# Side-chain replacements in an antibody Fv against a HutD/Ves family protein

The site on this HutD/Ves family protein from Micrococcaceae poses a mixed chemical problem. Its strands and loops place nonpolar side chains beside charges of both signs and polar backbone groups, so a binder must cover the former without leaving the latter buried and unpaired.

Target sequence: MPGSNSSGSTTGAVRSVLYASLLPPVHWKNGGGITREIALAPQGAGYADFDWRLSLADIVESGPFSSLPGVDRHFLMGTKGSLKMIIDGRPRQLALGSRAVFAGEADVAVEVIQGPTRNLNLMTRREVCGGSIEMLQIRAPFLVGAGRGPVAVVVLAGTVELKDGTTLEPFHVLIPGPDEEPVLGHDALVAAVRVWRKPPA

Starting Fv: VH: EVQLQESGPGLVKPSETLSLTCTVSGDSTSYYFWNWIRQPPGRALEWMGYILRSGNTYYSLSLRSRITISRDTSKNQYSLRLSSVTAADTAMYYCALTSWDTFSMDYWGQGTTVTVSS VL: DIVLTQSPSSLSASVGDRVTITCRASESLSSNGLNFLHWFQQKPGKAPKLLIYLASNLQSGVPSRFSGSGSGTDFTLTISSLQPEDFATYYCQQNMEGIYTFGQGTKLEIK

Structure prediction before any mutation:
Amino acid sequence: MPGSNSSGSTTGAVRSVLYASLLPPVHWKNGGGITREIALAPQGAGYADFDWRLSLADIVESGPFSSLPGVDRHFLMGTKGSLKMIIDGRPRQLALGSRAVFAGEADVAVEVIQGPTRNLNLMTRREVCGGSIEMLQIRAPFLVGAGRGPVAVVVLAGTVELKDGTTLEPFHVLIPGPDEEPVLGHDALVAAVRVWRKPPA
Amino acid sequence: EVQLQESGPGLVKPSETLSLTCTVSGDSTSYYFWNWIRQPPGRALEWMGYILRSGNTYYSLSLRSRITISRDTSKNQYSLRLSSVTAADTAMYYCALTSWDTFSMDYWGQGTTVTVSS
Amino acid sequence: DIVLTQSPSSLSASVGDRVTITCRASESLSSNGLNFLHWFQQKPGKAPKLLIYLASNLQSGVPSRFSGSGSGTDFTLTISSLQPEDFATYYCQQNMEGIYTFGQGTKLEIK
């Protein structure tokens, strides 16, 4: 039996909670924002060899997105405000909860209409995995964990309560453990981040 | 083994506050929703509200303006206060625990009768 | 409030009979693959006892002749072969969205 404290993907913990604002910021070279890495797989991977990567980006100024060949990008706008995203010349207006999915090779830029904004970015290596980010209102107990649920739950509004009374506030992140565990929302909007491996061929 | 015991006055005068306490024993390690339920004589069960470990409370809509549930974290007890009672509040009152495993009221007290009468 | 309507309100049956009690909700009780509907048994002068949780899961210590089914708005409690101790009042209860409500009850009497 794998040790319950070391059941593969966790460091002996059942689950972890991250406060995204306390994660190390990486400033963009153009000065238009910052990125904080929330999670990735495999652990210790870099840009060349991750299977998927979840980050929080504060977009302050208009500008282009970097090209990332072989990667699909899954974008969710996580705060109130307004962005215009141009993907291969086609404009889209984005507001809280708006999603965009585009190839890492696409010519993408964003114009900040009313900002700054905080945005979730899930990158998936196209040959290996897919993913999604879905905004949900948690009205009933919501199960996480056990490998088929979200890999991360990000609070966007309201609060989320764990059974031990821990309360997650906006931009706190739940990284589920290996066992199923329910969470309870209190006027809660969350981003549920899912990743799945693609079958060979 | 979890055991619950309701306590408090069995008779309350109209317009006064009904006050009950539930004492929980036999399990110090599990987490619960801490409920109150009542049943008027010959009538259906009526859920009144619960409190969570965080202190968050949820109350039935019909009672929301008159009810308070609180926990005494030092005594493994929680209480019900229902203000401005009338004869319609005469009932058997139960405490009950919802577990996070079933999301259902697994454990019930024996109940205590409260009569509202002058 | 989500209203739960049980059918029938009362019924008479004999030992050995199969009995079915229904519960209809005014709104869906299904979320994320779970059904937030529970069944309780109450005998006169006693506290309620949990039988079935989350629509179809048998509570520990409850005899296997009890079963639950359903999803969405329509749910059923079945007793496959009545025993003398099963004559009681049965309640459904929902806890979708954090506010609990009970059905009006179904009284099961000996014929």
């Amino acid at each position: 039996m794998p040790g319950s404290n070391s059941s593969g993907s966790t460091t002996g913990a059942v689950r972890s909670v991250l406060y995204a604002s306390l994660l190390p910021p990486v400033h963009w070279k153009n000065g238009g924002g910052i990125t904080r890495e929330i999670a990735l797989a495999p652990q210790g991977a870099g840009y060349a060899d991750f299977d998927w990567r979840l980050s929080l980006a504060d977009i302050v100024e208009s500008g282009p997105f970097s090209s990332l060949p072989g990667v699909d990008r899954h974008f969710l706008m996580g705060t109130k405000g307004s962005l215009k995203m141009i993907i291969d010349g086609r404009p889209r207006q984005l507001a809280l909860g708006s999603r965009a999915v585009f190839a890492g090779e696409a010519d993408v830029a964003v114009e900040v209409i009313q900002g700054p904004t905080r945005n979730l970015n899930l990158m998936t290596r196209r040959e290996v995995c897919g993913g999604s980010i879905e905004m949900l209102q948690i009205r009933a107990p919501f199960l996480v964990g056990a490998g088929r649920g979200p890999v991360a739950v990000v609070v966007l509004a309201g609060t989320v309560e764990l059974k031990d009374g821990t309360t997650l506030e906006p931009f706190h992140v739940l990284i589920p453990g290996p066992d199923e565990e329910p969470v309870l929302g209190h006027d809660a909007l969350v981003a549920a981040v899912r990743v799945w491996r693609k079958p060979p061929a | 083994e979890v055991q619950l015991q309701e306590s408090g006055p069995g008779l309350v005068k109209p317009s006064e506050t009904l006050s009950l306490t539930c004492t929980v024993s036999g399990d110090s390690t599990s987490y619960y929703f801490w409920n109150w339920i009542r049943q008027p004589p010959g009538r259906a069960l009526e859920w009144m509200g619960y409190i969570l470990r965080s202190g968050n409370t949820y109350y039935s809509l019909s009672l929301r303006s008159r009810i308070t549930i609180s926990r005494d974290t030092s005594k493994n007890q929680y209480s019900l206060r229902l203000s401005s009672v009338t004869a319609a509040d005469t009932a058997m009152y139960y405490c009950a625990l919802t577990s996070w495993d079933t999301f259902s009221m697994d454990y019930w007290g024996q109940g205590t009768t409260v009569t509202v009468s002058s | 409030d989500i209203v739960l309507t049980q059918s029938p309100s009362s019924l008479s049956a004999s030992v050995g009979d199969r009995v079915t009690i229904t519960c209809r909700a005014s709104e869906s009780l299904s979320s994320n693959g779970l059904n937030f509907l529970h069944w309780f048994q109450q005998k006169p002068g006693k506290a309620p006892k949990l039988l079935i949780y989350l629509a179809s899961n048998l509570q520990s210590g409850v005899p296997s002749r009890f079963s639950g089914s359903g999803s969405g708005t329509d749910f059923t409690l079945t007793i496959s072969s009545l025993q003398p101790e099963d004559f009681a009042t049965y309640y459904c209860q929902q806890n979708m969205e954090g506010i609990y409500t009970f059905g009006q009850g179904t009284k099961l009497e000996i014929k």

All structures and binding outcomes described here are computed predictions, not measurements. Residues are numbered sequentially along each chain rather than by an antibody convention. Binder residues are labelled heavy or light, and unlabelled residues belong to the target. Each trial modifies, and is compared with, the template, meaning the best design so far.

## Trial 1: heavy Trp100Asp/light Met96Tyr

In the starting design, heavy Trp100 rests against Lys163, Pro182 and Leu184, and light Met96 against Ala140. Replacing them with aspartate and tyrosine is predicted to be strongly deleterious. The variant has no reliable binding pose. Exchanging a broad ring for a small charge beside nonpolar residues is a plausible cause, although the replacements cannot be separated.

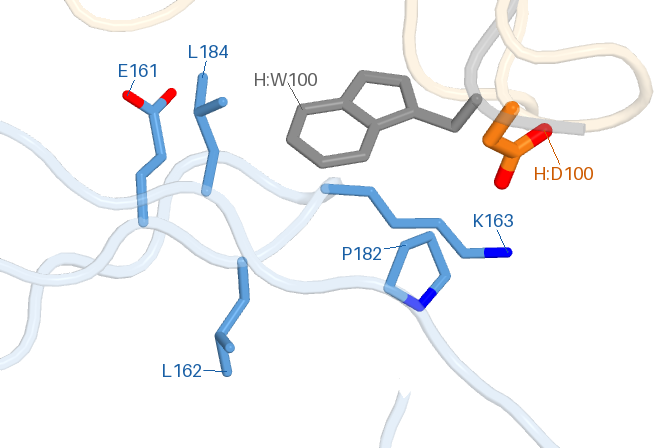
Heavy Trp100Asp, overlaid on the earlier pose near Lys163, Pro182 and Leu184, with the old side chain gray, the new one orange and target residues blue. Each close-up shows one of several predicted models, with close polar atoms joined by dashes; the discussion ignores those that don't recur across predictions.

## Trial 2: heavy Trp100Tyr

Here tyrosine alone replaces the indole that spans Lys163, Pro182 and Leu184. The variant is expected to be a much weaker binder, and its placement on the target is uncertain. Aromatic character is evidently insufficient; the patch probably needs the size and shape of tryptophan.

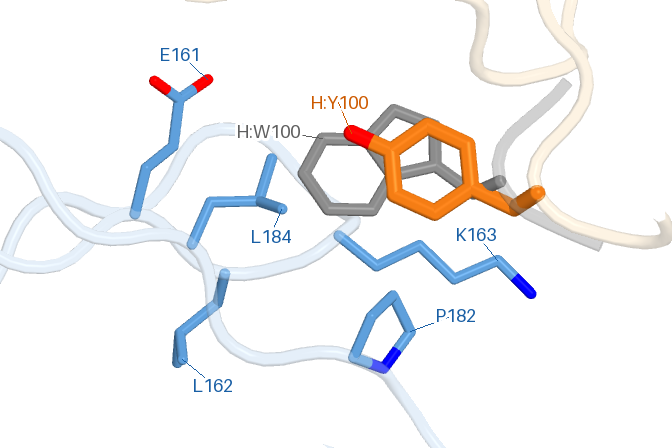
Heavy Trp100Tyr with Lys163, Pro182 and Leu184.

## Trial 3: heavy Phe33Pro/light Phe36Trp

Heavy Phe33 contacts Leu184, while light Phe36 lies against Ala140 and Pro141. With both replaced, the modelled interface deteriorates sharply, leaving no dependable pose. Proline removes a ring and constrains the backbone, and tryptophan may crowd the target loop; either could be responsible.

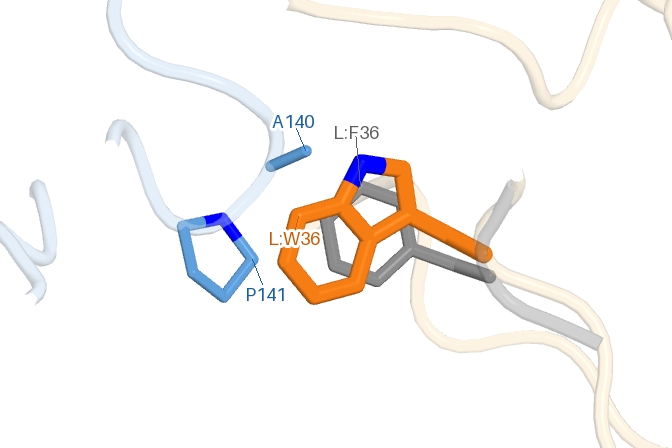
Light Phe36Trp with Ala140 and Pro141.

## Trial 4: light Ser31Arg/Leu34Phe

Light Ser31 only grazes Ala140, and light Leu34 meets Leu143. Enlarging both is predicted to be very harmful. No convincing complex forms in the model. The new arginine may be repelled by Arg139, or the phenyl ring may fit poorly against Leu143.

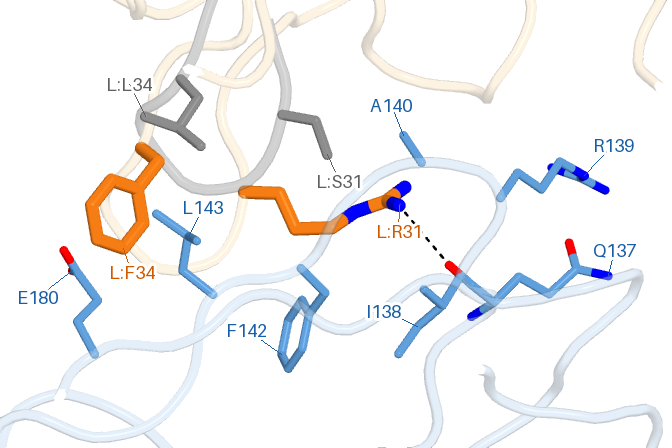
Light Ser31Arg/Leu34Phe with Arg139, Ala140, Phe142 and Leu143.

## Trial 5: light Met96Phe

Light Met96 touches Ala140 through its flexible side chain. Phenylalanine here is predicted to be beneficial, and the variant becomes the template. The ring keeps Ala140 and also reaches Arg139, suggesting that a flat, nonpolar face covers this loop more fully.

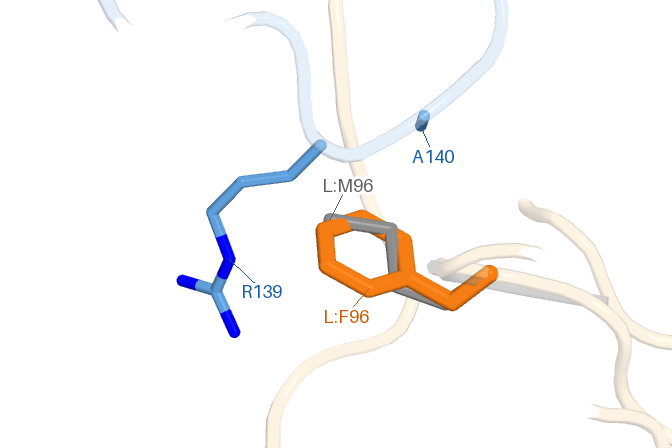
Light Met96Phe with Arg139 and Ala140.

## Trial 6: heavy Tyr31Arg/light Leu34Ile

Heavy Tyr31 lies against Lys163 and Asp164, and light Leu34 against Leu143. The two replacements are expected to hurt considerably, and the model finds no trustworthy pose. Arginine brings a like charge toward Lys163, while isoleucine's branching could disturb the leucine pairing. Neither explanation is tested separately.

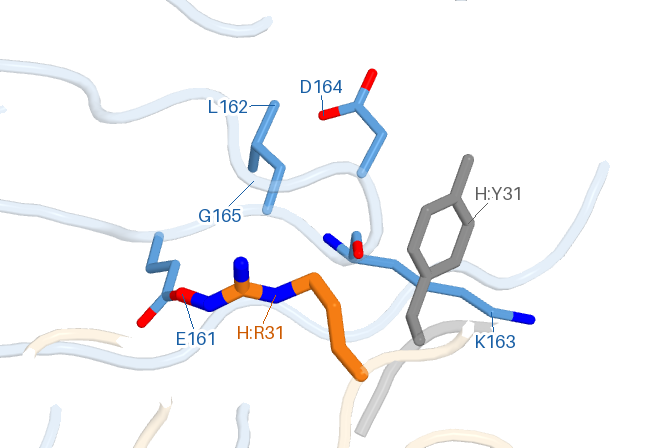
Heavy Tyr31Arg with Lys163, Asp164 and Gly165.

## Trial 7: heavy Arg53Pro/light Leu34Tyr/Phe36Trp

Heavy Arg53 hydrogen-bonds to the Asp164 backbone and touches Asp164 and Gly165. Light Leu34 covers Leu143, and light Phe36 covers Ala140 and Pro141. Replacing all three is predicted to be severely deleterious. The pose is unresolved, perhaps because two larger rings crowd the target or because proline distorts the heavy-chain loop.

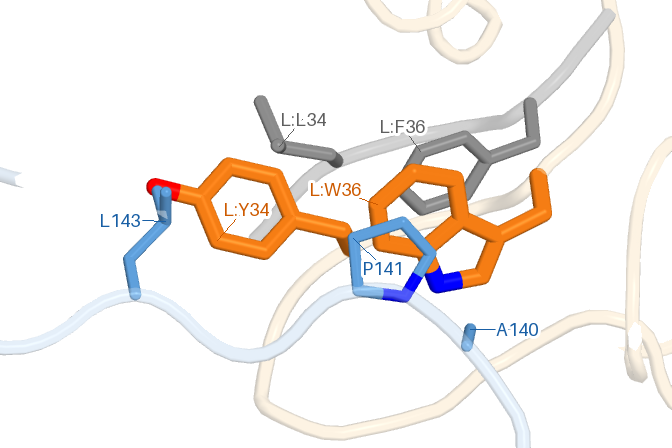
Light Leu34Tyr/Phe36Trp with Ala140, Pro141 and Leu143.

## Trial 8: heavy Arg53Trp/Asn56Tyr

Heavy Arg53 engages Asp164 and Gly165, while heavy Asn56 hydrogen-bonds to Glu161 and His186. When both become aromatic, the modelled interface improves, and the pair enters the template. Heavy Trp53 rests on Gly165, and heavy Tyr56 contacts His186 and Thr159, hydrogen-bonding to the latter. Heavy Asp101 also gains a salt bridge with Lys163. Together these apparently outweigh the lost hydrogen bonds.

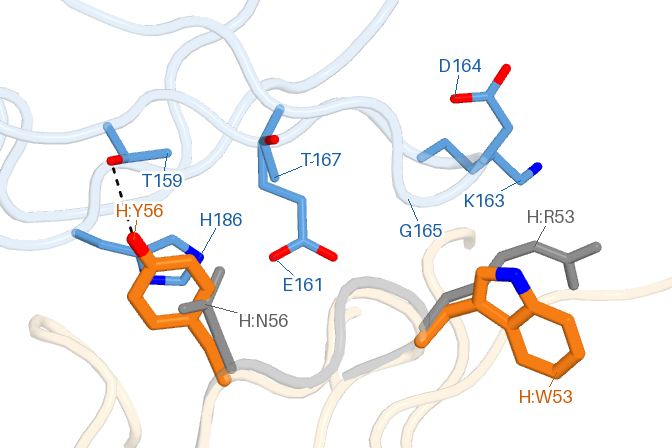
Heavy Arg53Trp/Asn56Tyr with Thr159, Glu161, Asp164, Gly165 and His186.

## Trial 9: heavy Tyr31Gly/light Phe36Tyr

Heavy Tyr31 contacts Lys163 and Asp164, and light Phe36 contacts Ala140 and Pro141. The variant is expected to be a far weaker binder. Heavy Gly31 scarcely reaches Lys163, whereas light Tyr36 keeps its neighbours and adds a hydrogen bond to the Pro141 backbone. That bond may not repay the cost of burying a hydroxyl, the lost heavy-chain packing, or both.

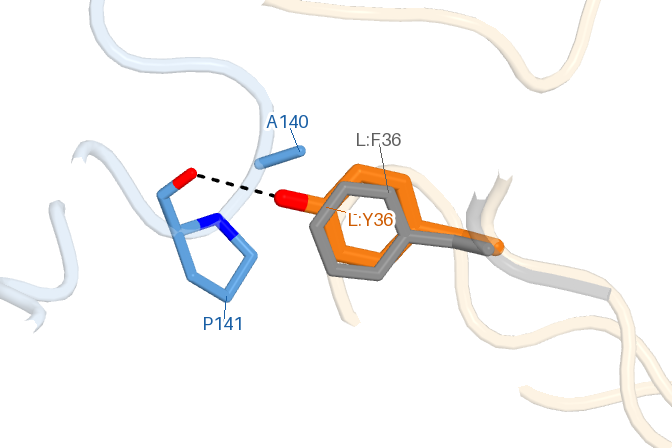
Light Phe36Tyr with Ala140 and Pro141.

## Trial 10: heavy Tyr31Gly/light Phe96Tyr/Glu97Gln

Besides heavy Tyr31 at Lys163 and Asp164, this trial replaces light Phe96, which covers Arg139 and Ala140, and light Glu97, which forms a salt bridge with Arg139. The combination is predicted to be harmful. Light Tyr96 retains only Ala140, light Gln97 touches Arg139 without pairing charges, and heavy Gly31 makes little contact. Heavy Trp100 gains Glu161, but this seemingly cannot offset the losses.

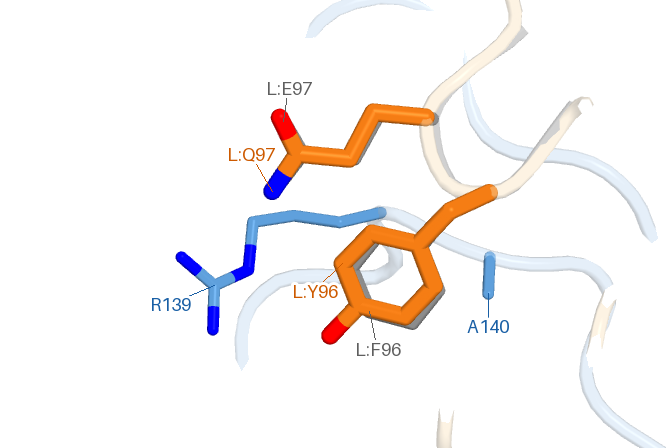
Light Phe96Tyr/Glu97Gln with Arg139 and Ala140.

## Trial 11: light Ser31Gln/Asn95Phe

Light Ser31 makes marginal contact with Ala140, and light Asn95 has no persistent partner. These replacements are expected to help, and both are carried forward. Light Gln31 touches Arg139 and hydrogen-bonds to the backbone of Gln137, Arg139 and Ala140, while light Phe95 settles on Pro141. Light Glu97 gains a backbone-to-backbone hydrogen bond with Arg139. Fuller engagement of this loop probably compensates for heavy Trp53 leaving Gly165 and heavy Asp101 losing its salt bridge.

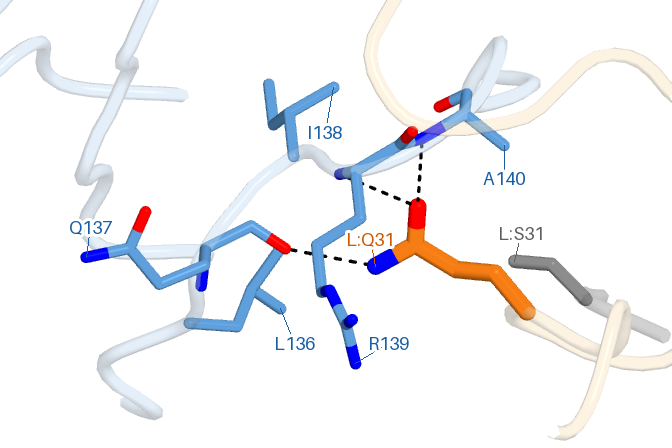
Light Ser31Gln with Gln137, Arg139 and Ala140.

## Trial 12: light Gln31Asn/Phe36Tyr/Phe96Glu

All three original residues address one loop: light Gln31 through backbone hydrogen bonds, light Phe36 at Ala140 and Pro141, and light Phe96 at Arg139 and Ala140. The modelled interface deteriorates greatly, and the binder moves. Light Asn31 now touches Phe142, light Tyr36 brushes Leu143 and Ala146, and light Glu96 finds no lasting partner. Heavy Phe33 and heavy Tyr50 take up Pro141, while heavy Leu52 loses Glu161 and Leu184. Weakening several contacts to the loop at once likely permits the shift.

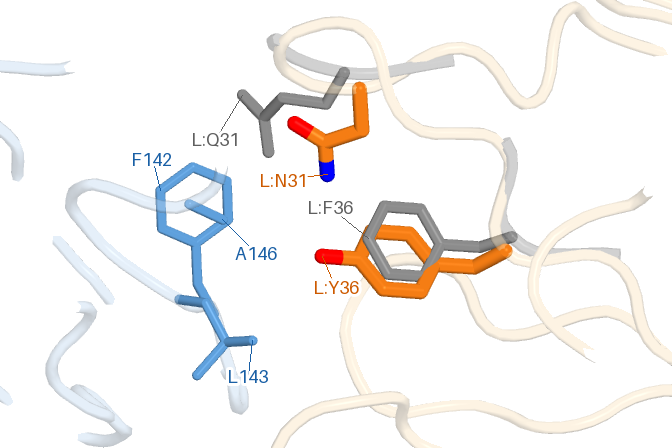
Light Gln31Asn/Phe36Tyr with Phe142, Leu143 and Ala146, the old binder overlaid on the new pose.

## Trial 13: heavy Ser30Asp/Asp101Glu/Phe103Leu

Heavy Ser30 has no stable contact, heavy Asp101 just reaches Lys163, and heavy Phe103 bridges Pro141 and Pro182. This set is predicted to be highly deleterious. Neither new acid engages the target, heavy Leu103 keeps only Pro141, and heavy Trp100 loses Leu162. Reduced nonpolar packing is a likely cause, though the acids may contribute.

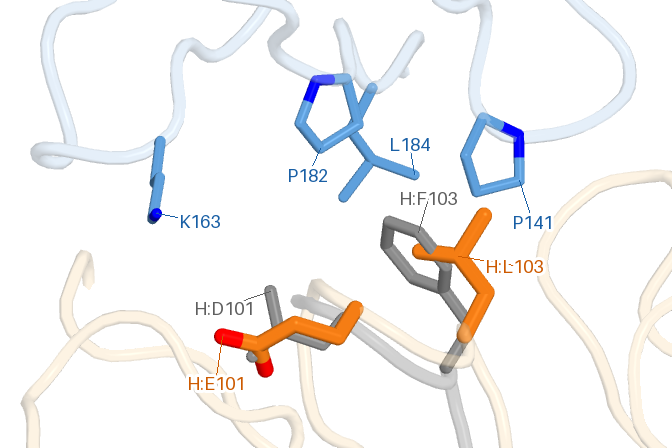
Heavy Asp101Glu/Phe103Leu with Pro141, Lys163 and Pro182.

## Trial 14: heavy Tyr31Gly/light Glu97Tyr

Heavy Tyr31 rests on Lys163 and Asp164. Light Glu97 holds Arg139 through packing, a salt bridge and a backbone hydrogen bond. The pair of replacements is predicted to be neutral, and the template is unchanged. Light Tyr97 preserves the packing and backbone bond, but the salt bridges from light positions 27 and 97 disappear, and heavy Gly31 hardly meets Lys163. Either these losses matter little or the new ring offsets them. The glycine alone therefore seems unlikely to explain trial 9.

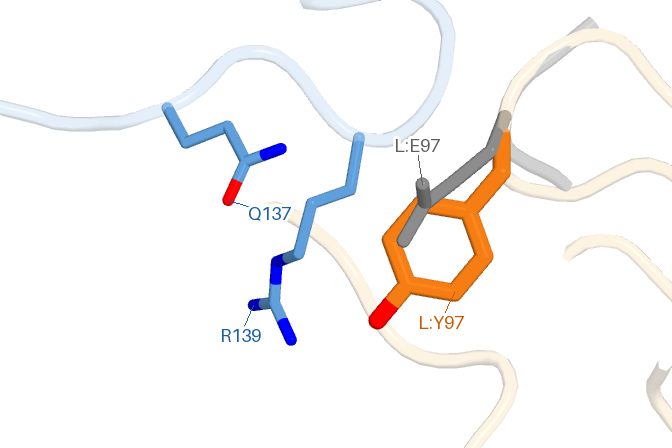
Light Glu97Tyr with Gln137 and Arg139.

## Trial 15: heavy Tyr31Asp/light Asn32Gln/Glu97Tyr

Heavy Tyr31 at Lys163 and Asp164 and light Glu97 at Arg139 are replaced again, now with light Asn32, which touches Phe142. The result is expected to be a stronger binder and becomes the template. Heavy Asp31 forms a salt bridge with Lys163. Light Gln32 keeps Phe142 and extends to Leu143, hydrogen-bonding to its backbone. Light Tyr97 lies along Arg139 and adds a hydrogen bond, although the salt bridges there are again lost. Light Gln31 shifts from Gln137 toward Pro141. Comparison with trial 14 points to the aspartate or the new glutamine, without distinguishing them.

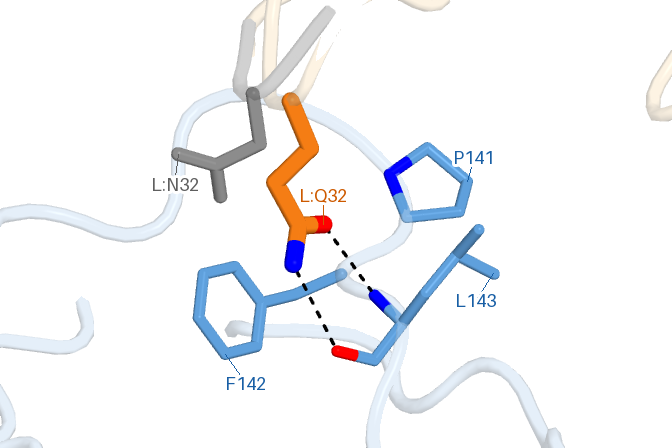
Light Asn32Gln with Pro141, Phe142 and Leu143.

## Trial 16: heavy Tyr58Thr

Heavy Tyr58 lies against His186 and hydrogen-bonds to it and to the Gly185 backbone. Threonine is predicted to be harmless but no improvement, so the tyrosine stays. Heavy Thr58 makes no sustained contact, and heavy Leu52 loses Leu184. The contacts do not explain why these losses cost so little.

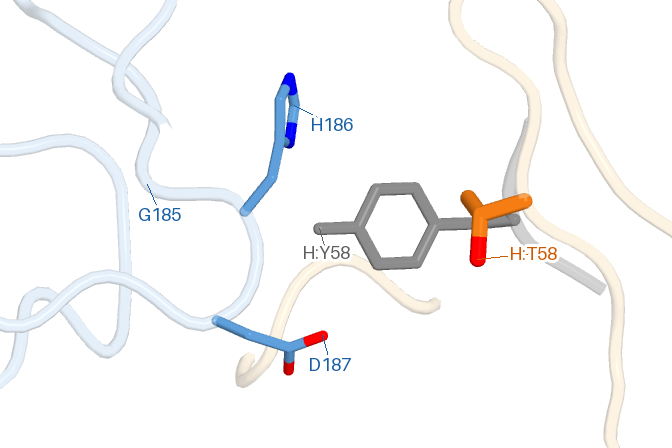
Heavy Tyr58Thr with Gly185, His186 and Asp187.

## Final design

The best design comes from trial 15 and carries heavy Tyr31Asp/Arg53Trp/Asn56Tyr and light Ser31Gln/Asn32Gln/Asn95Phe/Met96Phe/Glu97Tyr. It is expected to be a much stronger binder than the starting Fv, and its interface is modelled with confidence.

Final Fv: VH: EVQLQESGPGLVKPSETLSLTCTVSGDSTSDYFWNWIRQPPGRALEWMGYILWSGYTYYSLSLRSRITISRDTSKNQYSLRLSSVTAADTAMYYCALTSWDTFSMDYWGQGTTVTVSS VL: DIVLTQSPSSLSASVGDRVTITCRASESLSQQGLNFLHWFQQKPGKAPKLLIYLASNLQSGVPSRFSGSGSGTDFTLTISSLQPEDFATYYCQQFFYGIYTFGQGTKLEIK

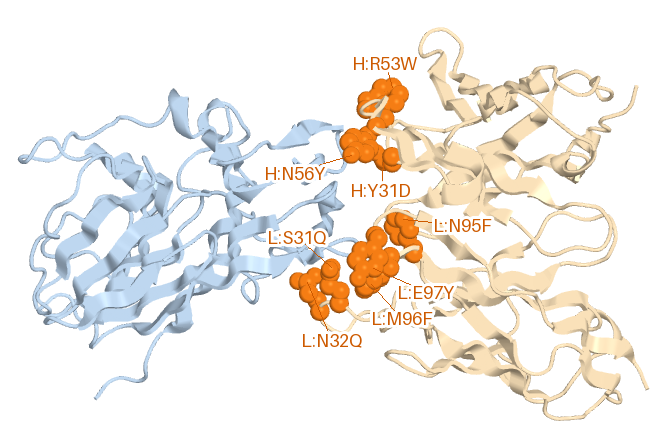
The final complex, with the target pale blue, the binder pale orange and side chains that differ from the start as orange spheres.

## What the predictions favor

The predictions favor broad nonpolar packing at the centre of the site. The clearest evidence from single replacements is for heavy Trp100 across Leu162, Lys163, Pro182 and Leu184, and for light Phe96 on Arg139 and Ala140. Light Phe36, light Phe95 and heavy Phe103 surround Pro141, while heavy Phe33 and light Leu34 cover Leu184 and Leu143, respectively.

Around this core, the favored combinations place glutamines at light 31 and 32 to reach the backbone from Arg139 to Leu143, an acid at heavy 31 opposite Lys163, and tyrosines at light 97 and heavy 56 against Arg139 and His186. Heavy Trp53 is retained without a steady final contact, and the ring at heavy 58 appears dispensable.

The predictions argue most directly against shrinking heavy Trp100. Changes to light Leu34 or light Phe36, loss of the ring at heavy 33 or 103, proline at heavy 53, polar groups at light 96 and arginine at either position 31 also accompany weaker predicted binding, though only in combination with other replacements.